# Fitting a helical minibinder to a class II aldolase/adducin family protein

A proline sits in a surface loop of a class II aldolase/adducin family protein from Methylococcaceae, with a leucine beside it and a phenylalanine and a glutamate on a nearby strand. These residues form part of the site that an 88-residue minibinder is modelled to cover with two helices.

The target sequence, possibly one domain of the full protein: MPDKKPPSPSPLAEGVTQFELDFNEAPPLEETLFSALNGWRRILYQRGLNGCDPARYGGLAYGNVSQRIGSGFTISGTQTGGIADLSARHYSMVSAFDIESNRVIAHGPLPPSSEAMTHGAAYQAHPDIQVVLHAHAPVIWQNADALDLQITGAEIGYGTPAMARAIGRFLSQDPFSVLVMGGHEDGVIATGKTPADAAHRLLDTLARALALAPKNP

The starting binder: GYSPEELREMIEETEELIEALKEAQRAVRKALNIANEFREKYHGKMKSEEIKEAYRETDYALQFAYDSLTLAIMYAKRLLRELKEALS

Here is the predicted structure of the unmutated complex.
């Protein structure tokens, strides 16, 4: 009779889903570090691309935006997607991150978005990427193939190092694009050289997606 | 105001709260790892809409719990800092 040991849980994956956060609360960031980004973030909120819908995503607030600052980036804080107008107290500064150890170092008035590692992977993929916008856009997500957009694998979950690596691989080849997060319901990422550039790219893609579905009877 | 002895007691209780919150967050992170492994193994095998929805709701609830504990720890640390400043 062969002895069949139960498989051990994998010890490799202690950081498989959520990054370890080294966070130090600090005063709000200078307005210039986020003001232009925040203007466009307000547009995304008004269009439902950032937000909170009690009937969707388990009621989680969705969407987060970031901008490169030196060797780090400023990013909207955790659970801020449903706030109509963000202020300095809603932005965090990520000073360091490491995908392999799944660790983020940040400071500011709020902890960074739980998707901060994915934003970091984008900045690591190409030095010219200055802005990353994450939104939920069902019509883009559902029409990703027809729009000829790169799509991450459906098995790759939200907030994982695997998502960060997949996003980084696409952006290393095409740094200014709209990507579809196949394993993250309705999730898209848009990158750009400026807040306006990233936002225009996202909104153009949204318009193209809406044109593919011209009416719903 | 509070006496120094009252402040020291509040500081100790806040430190205990912070440790309890960190312990809870580690447990939720473990649950998230299990849920993620479930997704990786079974995502293409879930044919029932009821099962798919139950999984999605579980995953969303776990993500929300994790994020809420991050905020709770930050606010508890802020409380600790304010108490220590009041004592000094």
């Amino acid at each position: 009779m062969p002895d069949k040991k139960p498989p051990s849980p994998s010890p490799l994956a202690e950081g498989v889903t959520q990054f370890e956060l080294d966070f130090n609360e600090a005063p709000p960031l200078e307005e210039t570090l986020f003001s232009a980004l925040n203007g466009w973030r307000r547009i995304l909120y008004q269009r439902g691309l950032n937000g909170c819908d009690p009937a969707r995503y388990g009621g989680l607030a969705y969407g987060n935006v970031s901008q490169r600052i030196g060797s780090g980036f400023t990013i909207s804080g955790t659970q801020t997607g449903g706030i109509a107008d963000l202020s300095a107290r809603h932005y965090s500064m990520v000073s360091a991150f490491d995908i392999e150890s799944n660790r983020v170092i940040a400071h500011g008035p709020l902890p960074p978005s739980s998707e901060a590692m994915t934003h970091g992977a984008a900045y690591q993929a190409h030095p010219d990427i200055q802005v990353v916008l994450h939104a939920h856009a069902p019509v883009i997500w559902q029409n990703a193939d027809a729009l000829d957009l790169q799509i991450t694998g459906a098995e790759i979950g939200y907030g994982t190092p695997a998502m960060a690596r997949a996003i980084g691989r696409f952006l290393s080849q095409d740094p200014f694009s709209v990507l579809v997060m196949g394993g993250h319901e309705d999730g898209v990422i848009a990158t750009g050289k400026t807040p306006a550039d990233a936002a225009h790219r996202l909104l153009d893609t949204l318009a193209r997606a809406l044109a593919l579905a011209p009416k719903n009877p | 105001g509070y006496s120094p002895e009252e402040l020291r007691e509040m500081i100790e209780e806040t430190e205990e709260l912070i440790e309890a919150l960190k312990e809870a967050q580690r447990a939720v992170r473990k649950a998230l790892n299990i849920a993620n492994e479930f997704r990786e193994k079974y995502h293409g095998k879930m044919k029932s809409e009821e099962i798919k929805e139950a999984y999605r709701e579980t995953d969303y609830a776990l993500q929300f719990a994790y994020d809420s504990l991050t905020l709770a720890i930050m606010y508890a640390k802020r409380l600790l800092r304010e108490l220590k400043e009041a004592l000094s």

All structures and binding outcomes here are computed, and none was measured in an assay. Each candidate makes one or more replacements in the current lead, which is initially the starting binder.

## 1. What does Arg39→Gln do?

In the binder's first helix, Arg39 hydrogen-bonds to the backbone of target Ala154 and Gly183 and rests against the latter. The candidate is predicted to bind more tightly and becomes the current lead.

Gln39 keeps both hydrogen bonds and lies against target Glu155, while binder Asn33 and Asn36 gain contacts with target Thr17. The shorter side chain may let the helix settle more comfortably.

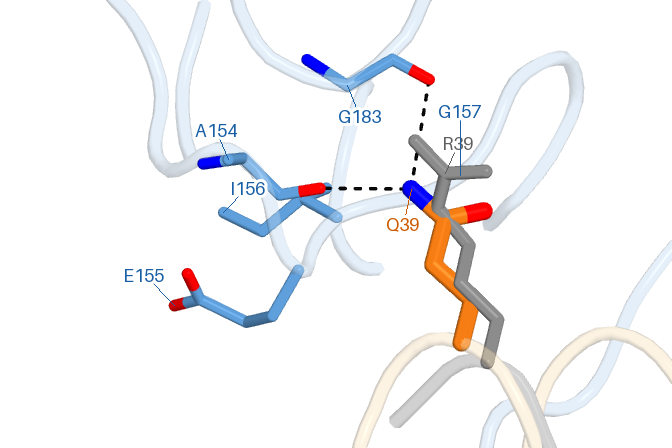
Arg39→Gln near target Ala154, Glu155 and Gly183, with the old side chain in gray, the new one in orange and target residues in blue. In every panel, a dashed line is a polar contact in that particular model; the text follows the consensus of the predictions, so the two can differ.

## 2. How does Leu71→Asn fare?

Leu71, in the binder's second helix, nestles against target Thr78, Gln79 and Pro111. Predicted affinity decreases sharply, so leucine stays.

Asparagine only grazes those residues, and binder Ser68 loses its hydrogen bond to target Gln79. A polar amide is probably a poor substitute for leucine's hydrocarbon surface here.

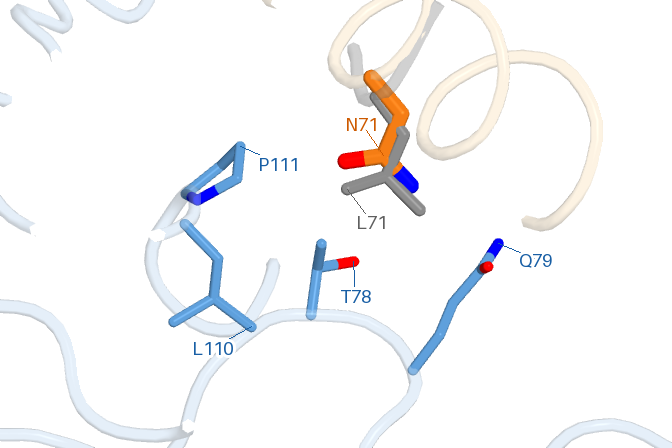
Leu71→Asn beside target Thr78, Gln79 and Pro111.

## 3. What follows from Gln39→Gly + Glu57→Arg + Arg78→Gln?

Binder Gln39 bonds to the target backbone, Glu57 has no stable partner, and Arg78 forms a salt bridge with target Glu25. This candidate comes out far behind in the prediction and is dropped.

Its position on the target cannot be modelled reliably. Losing the backbone bonds and the charge pair could both hurt, but no single replacement can be blamed.

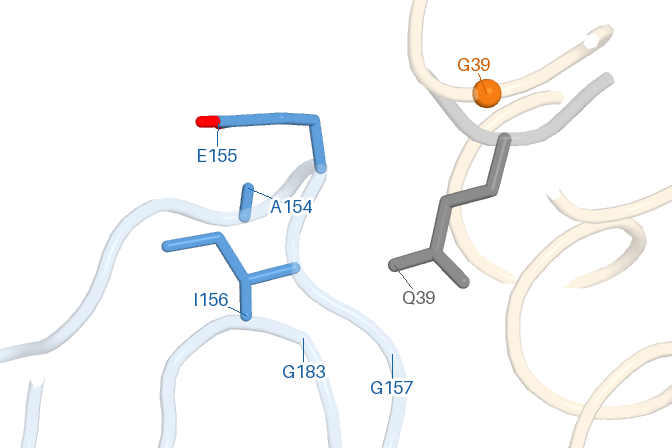
Gln39→Gly near target Ala154, Glu155 and Gly183.

## 4. Does Leu79→Arg matter?

Binder Leu79 lies in the second helix and makes no lasting contact with the target. The predicted effect is positive, and Arg79 joins Gln39 in the current lead.

Arginine finds no stable partner on the target either, so the contacts do not explain the gain.

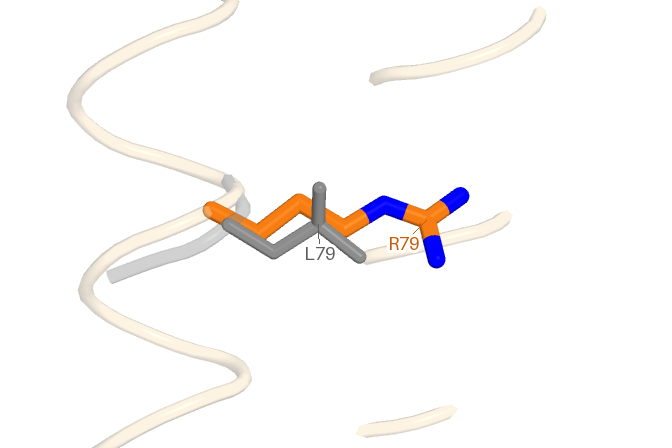
Leu79→Arg, with no target residue near enough to be drawn.

## 5. What changes with Met74→Phe?

Binder Met74 lies against target Phe23, Glu25, Leu110 and Pro111. Predicted affinity is about the same, and the current lead keeps methionine.

The ring touches the same residues plus target Pro109. Binder Asp67 gains contact with target Thr78 and takes over from Ser68 in bonding to target Gln79. This largely nonpolar patch seems to accept either hydrophobic side chain.

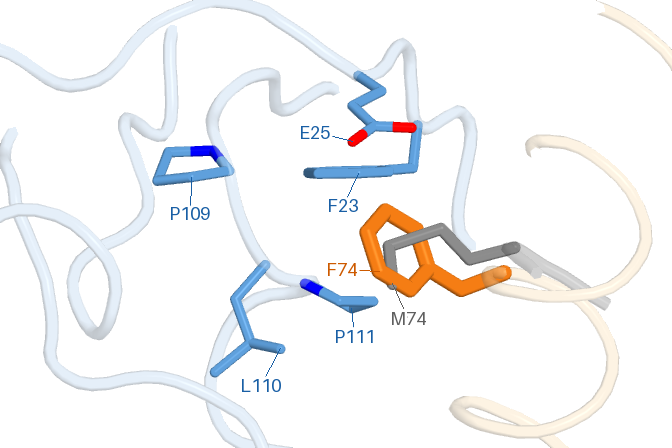
Met74→Phe among target Phe23, Glu25, Pro109, Leu110 and Pro111.

## 6. What is the effect of Arg81→Glu?

Binder Arg81, like Arg78, makes a salt bridge with target Glu25. The candidate is expected to be a weaker binder and is set aside.

Glu81 has no persistent target contact. The likely cost is the lost charge pair, perhaps compounded by repulsion between the two carboxylates.

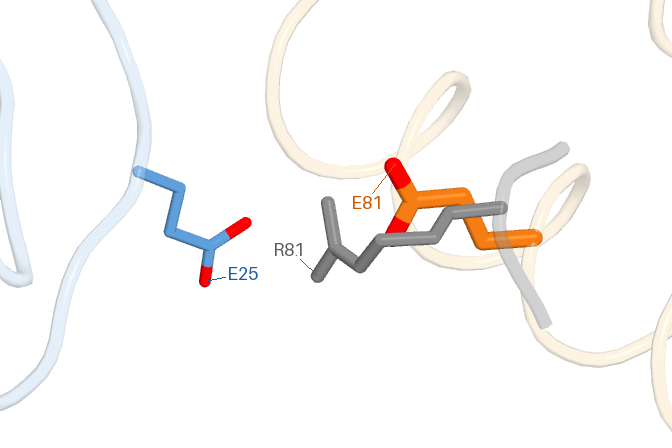
Arg81→Glu near target Glu25.

## 7. How does Glu57→Met compare?

Binder Glu57 only brushes target Gly58. The prediction puts this candidate roughly level with the current lead, so glutamate remains.

Methionine makes fuller contact with Gly58, but a glycine offers little surface to bury, which may be why the contact adds so little.

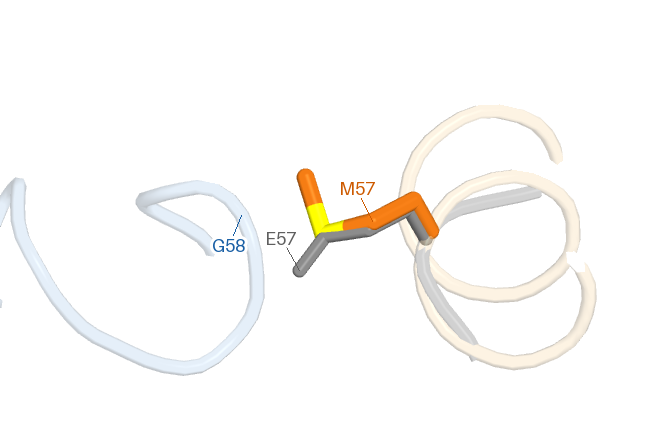
Glu57→Met beside target Gly58.

## 8. What happens with Arg78→Asn?

Binder Arg78 pairs its positive charge with target Glu25. With asparagine there, the design is predicted to bind much more weakly, and arginine is retained.

Asn78 still hydrogen-bonds to Glu25, but binder Met74 loses contact with that residue, and binder Gln63 loses its bond to target Gln18. A short, neutral donor apparently cannot match arginine's reach and charge.

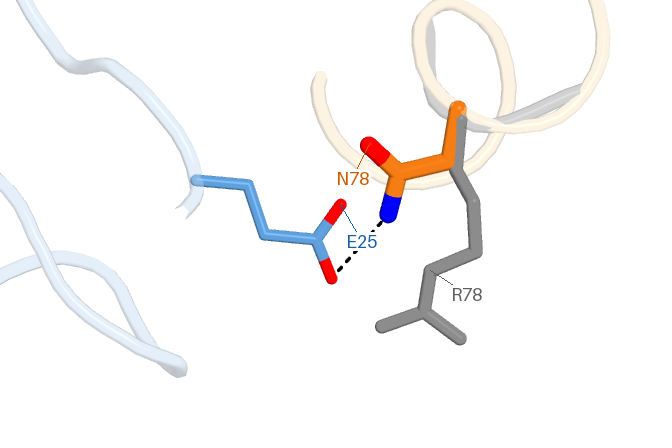
Arg78→Asn near target Glu25.

## 9. Where does Tyr66→Leu leave the design?

Binder Tyr66 leans on target Gln18 and hydrogen-bonds to the backbone of target Phe19. The predicted effect is negative, and the replacement is not kept.

Leucine still touches Gln18 but cannot make the hydrogen bond. Binder Gln63 also loses its bond to Gln18, and binder Leu71 its contact with target Gln79. The missing hydroxyl, the missing flat ring or both could be responsible.

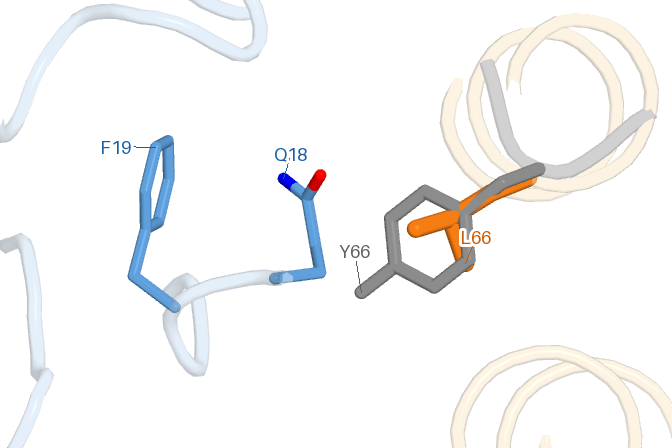
Tyr66→Leu beside target Gln18 and Phe19.

## 10. What comes of Phe64→Leu + Tyr66→Phe + Met74→Phe?

Binder Phe64 touches target Leu60 and Gln79, Tyr66 engages target Gln18 and Phe19, and Met74 covers the patch around target Pro111. The combination comes out ahead in the prediction, and all three replacements enter the current lead.

Leu64 keeps only the Leu60 contact, Phe66 stays on Gln18 without the backbone bond, and Phe74 adds target Pro109. Binder Arg29 gains a salt bridge with target Glu20, and Asp67 again replaces Ser68 in bonding to target Gln79, while binder Tyr60 and Leu71 each shed some packing.

Met74→Phe alone changed little, so the gain probably involves the other replacements, separately or in combination. The hydroxyl at position 66 appears dispensable in this setting.

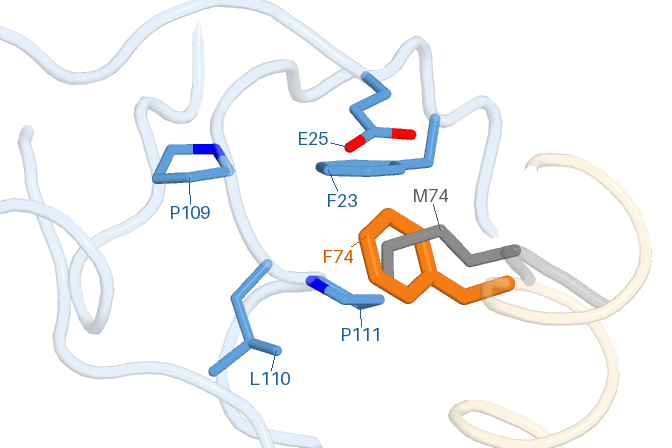
Met74→Phe with target Phe23, Glu25 and Pro109 through Pro111.

## 11. Does Gln39→Asn make a difference?

Binder Gln39 bonds to the backbone of target Ala154 and Gly183 and touches target Glu155. Predicted affinity hardly moves, and glutamine stays.

Asparagine bonds to the backbone of Glu155 instead. This target loop seems to offer partners for an amide of either length.

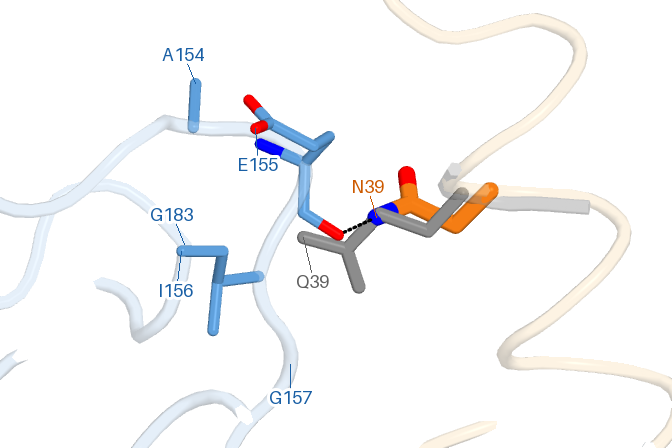
Gln39→Asn near target Ala154, Glu155 and Gly183.

## 12. How does Thr70→Ser play out?

Binder Thr70 rests on target Pro111. The serine version is predicted to bind more weakly and is discarded.

Ser70 has no steady hold on the target. Binder Asp67 loses its contacts with target Thr78, Gln79 and Ser114, although binder Ser68 and Leu71 regain theirs with Gln79. Threonine's methyl group probably supplies the fit against the proline ring.

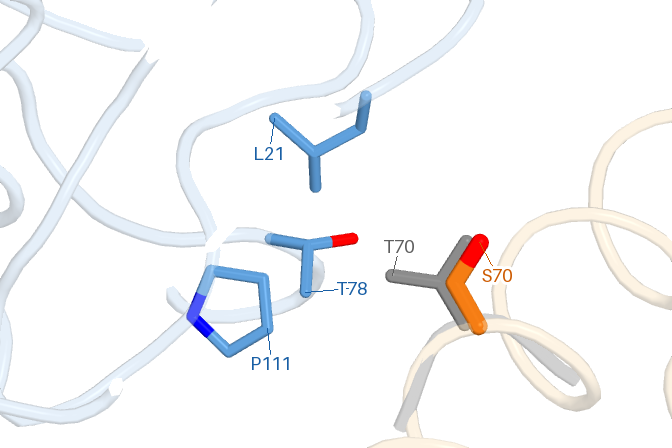
Thr70→Ser beside target Leu21, Thr78 and Pro111.

## 13. What does Leu71→His do?

In the current lead, binder Leu71 sits against target Thr78. The candidate is expected to be a far weaker binder, so leucine is kept.

Histidine merely skims target Gln79, and binder Asp67 loses its contacts with target Thr78, Gln79 and Ser114. Together with the asparagine result, this suggests that the position needs leucine's nonpolar character, its shape or both.

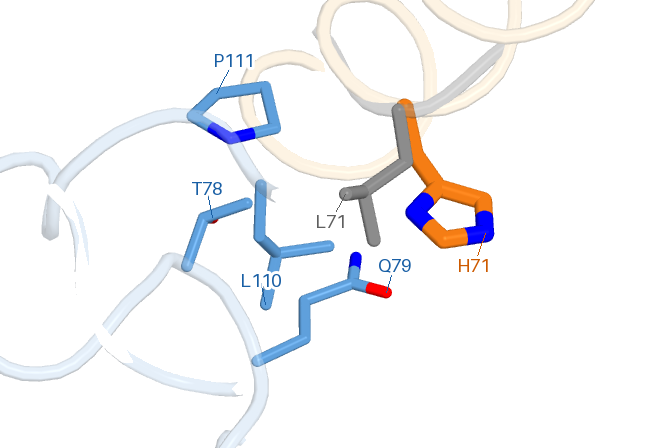
Leu71→His beside target Thr78, Gln79 and Pro111.

## 14. What is the effect of Tyr60→Gly?

Binder Tyr60 contacts target Tyr57 and hydrogen-bonds to target Glu185. The predicted effect is roughly neutral, and the current lead keeps tyrosine.

Glycine scarcely reaches the target, but binder Arg56 now packs against Glu185, and binder Glu57 bonds to the backbone of target Gly58. These neighbours may make up for the missing side chain.

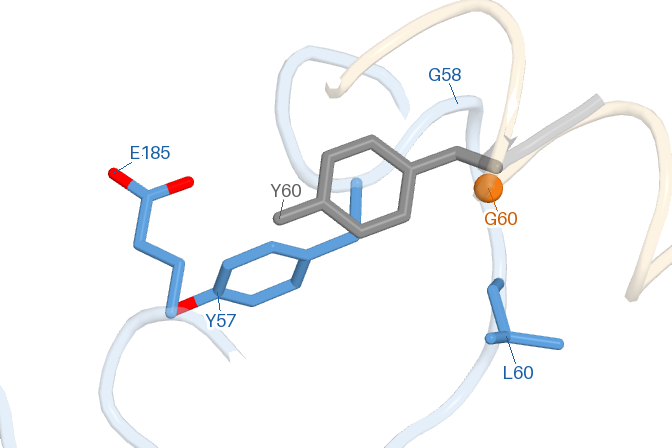
Tyr60→Gly near target Tyr57, Gly58, Leu60 and Glu185.

## 15. How does Arg56→Tyr + Tyr60→Leu + Leu64→Val fare?

Binder Arg56 forms a salt bridge with target Glu185, Tyr60 engages target Tyr57 and Glu185, and Leu64 touches target Leu60. Predicted affinity decreases greatly, and none of the replacements is kept.

Tyr56 offers Glu185 only a hydrogen bond, while binder Leu60 and Val64 still touch target Tyr57 and Leu60, respectively. Binder Gln39 also loses its bond to target Gly183. Since position 60 tolerated glycine, the lost salt bridge or the smaller valine is a plausible cause, but the effects cannot be separated.

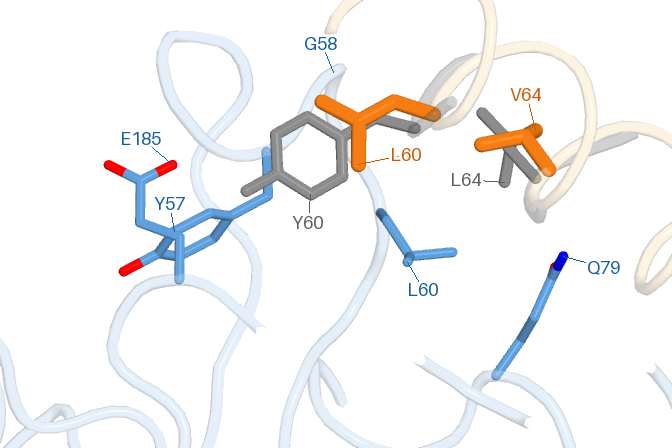
Tyr60→Leu + Leu64→Val near target Tyr57, Leu60, Gln79 and Glu185.

## What does this target want from a binder?

The best design is candidate 10, carrying Arg39→Gln + Phe64→Leu + Tyr66→Phe + Met74→Phe + Leu79→Arg. It is predicted to bind far more tightly than the starting binder.

Its sequence: GYSPEELREMIEETEELIEALKEAQRAVRKALNIANEFQEKYHGKMKSEEIKEAYRETDYALQLAFDSLTLAIFYAKRRLRELKEALS

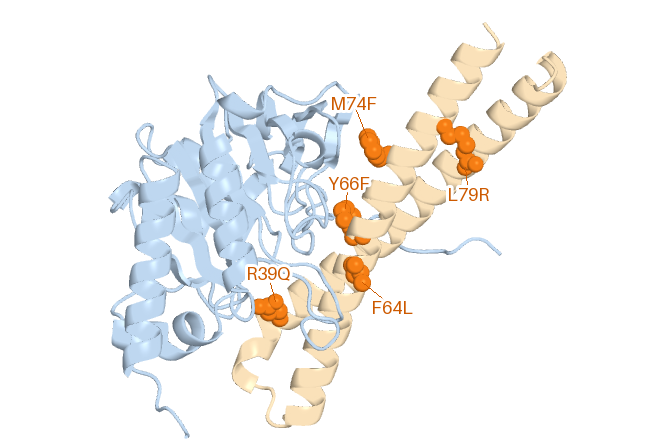
The whole final complex, with the target in pale blue, the binder in pale orange and side chains that differ from the start as orange spheres.

The predictions favor close nonpolar packing from the binder's second helix: leucine at 71 against target Thr78, threonine at 70 against target Pro111, and phenylalanine or methionine at 74 over target Phe23, Leu110 and Pro111. Beside this patch, they favor arginines at 78 and 81, both paired with target Glu25.

On the first helix, a neutral amide at 39 suits the target backbone around Ala154 and Glu155. Binder Leu64, Phe66 and the Arg56 salt bridge to target Glu185 have support only from combined replacements, and Arg79 is favored for reasons the contacts do not reveal. Binder positions 57 and 60 look more forgiving.

The predictions argue against polar side chains at 71, serine at 70, leucine at 66, and giving up either positive charge facing target Glu25.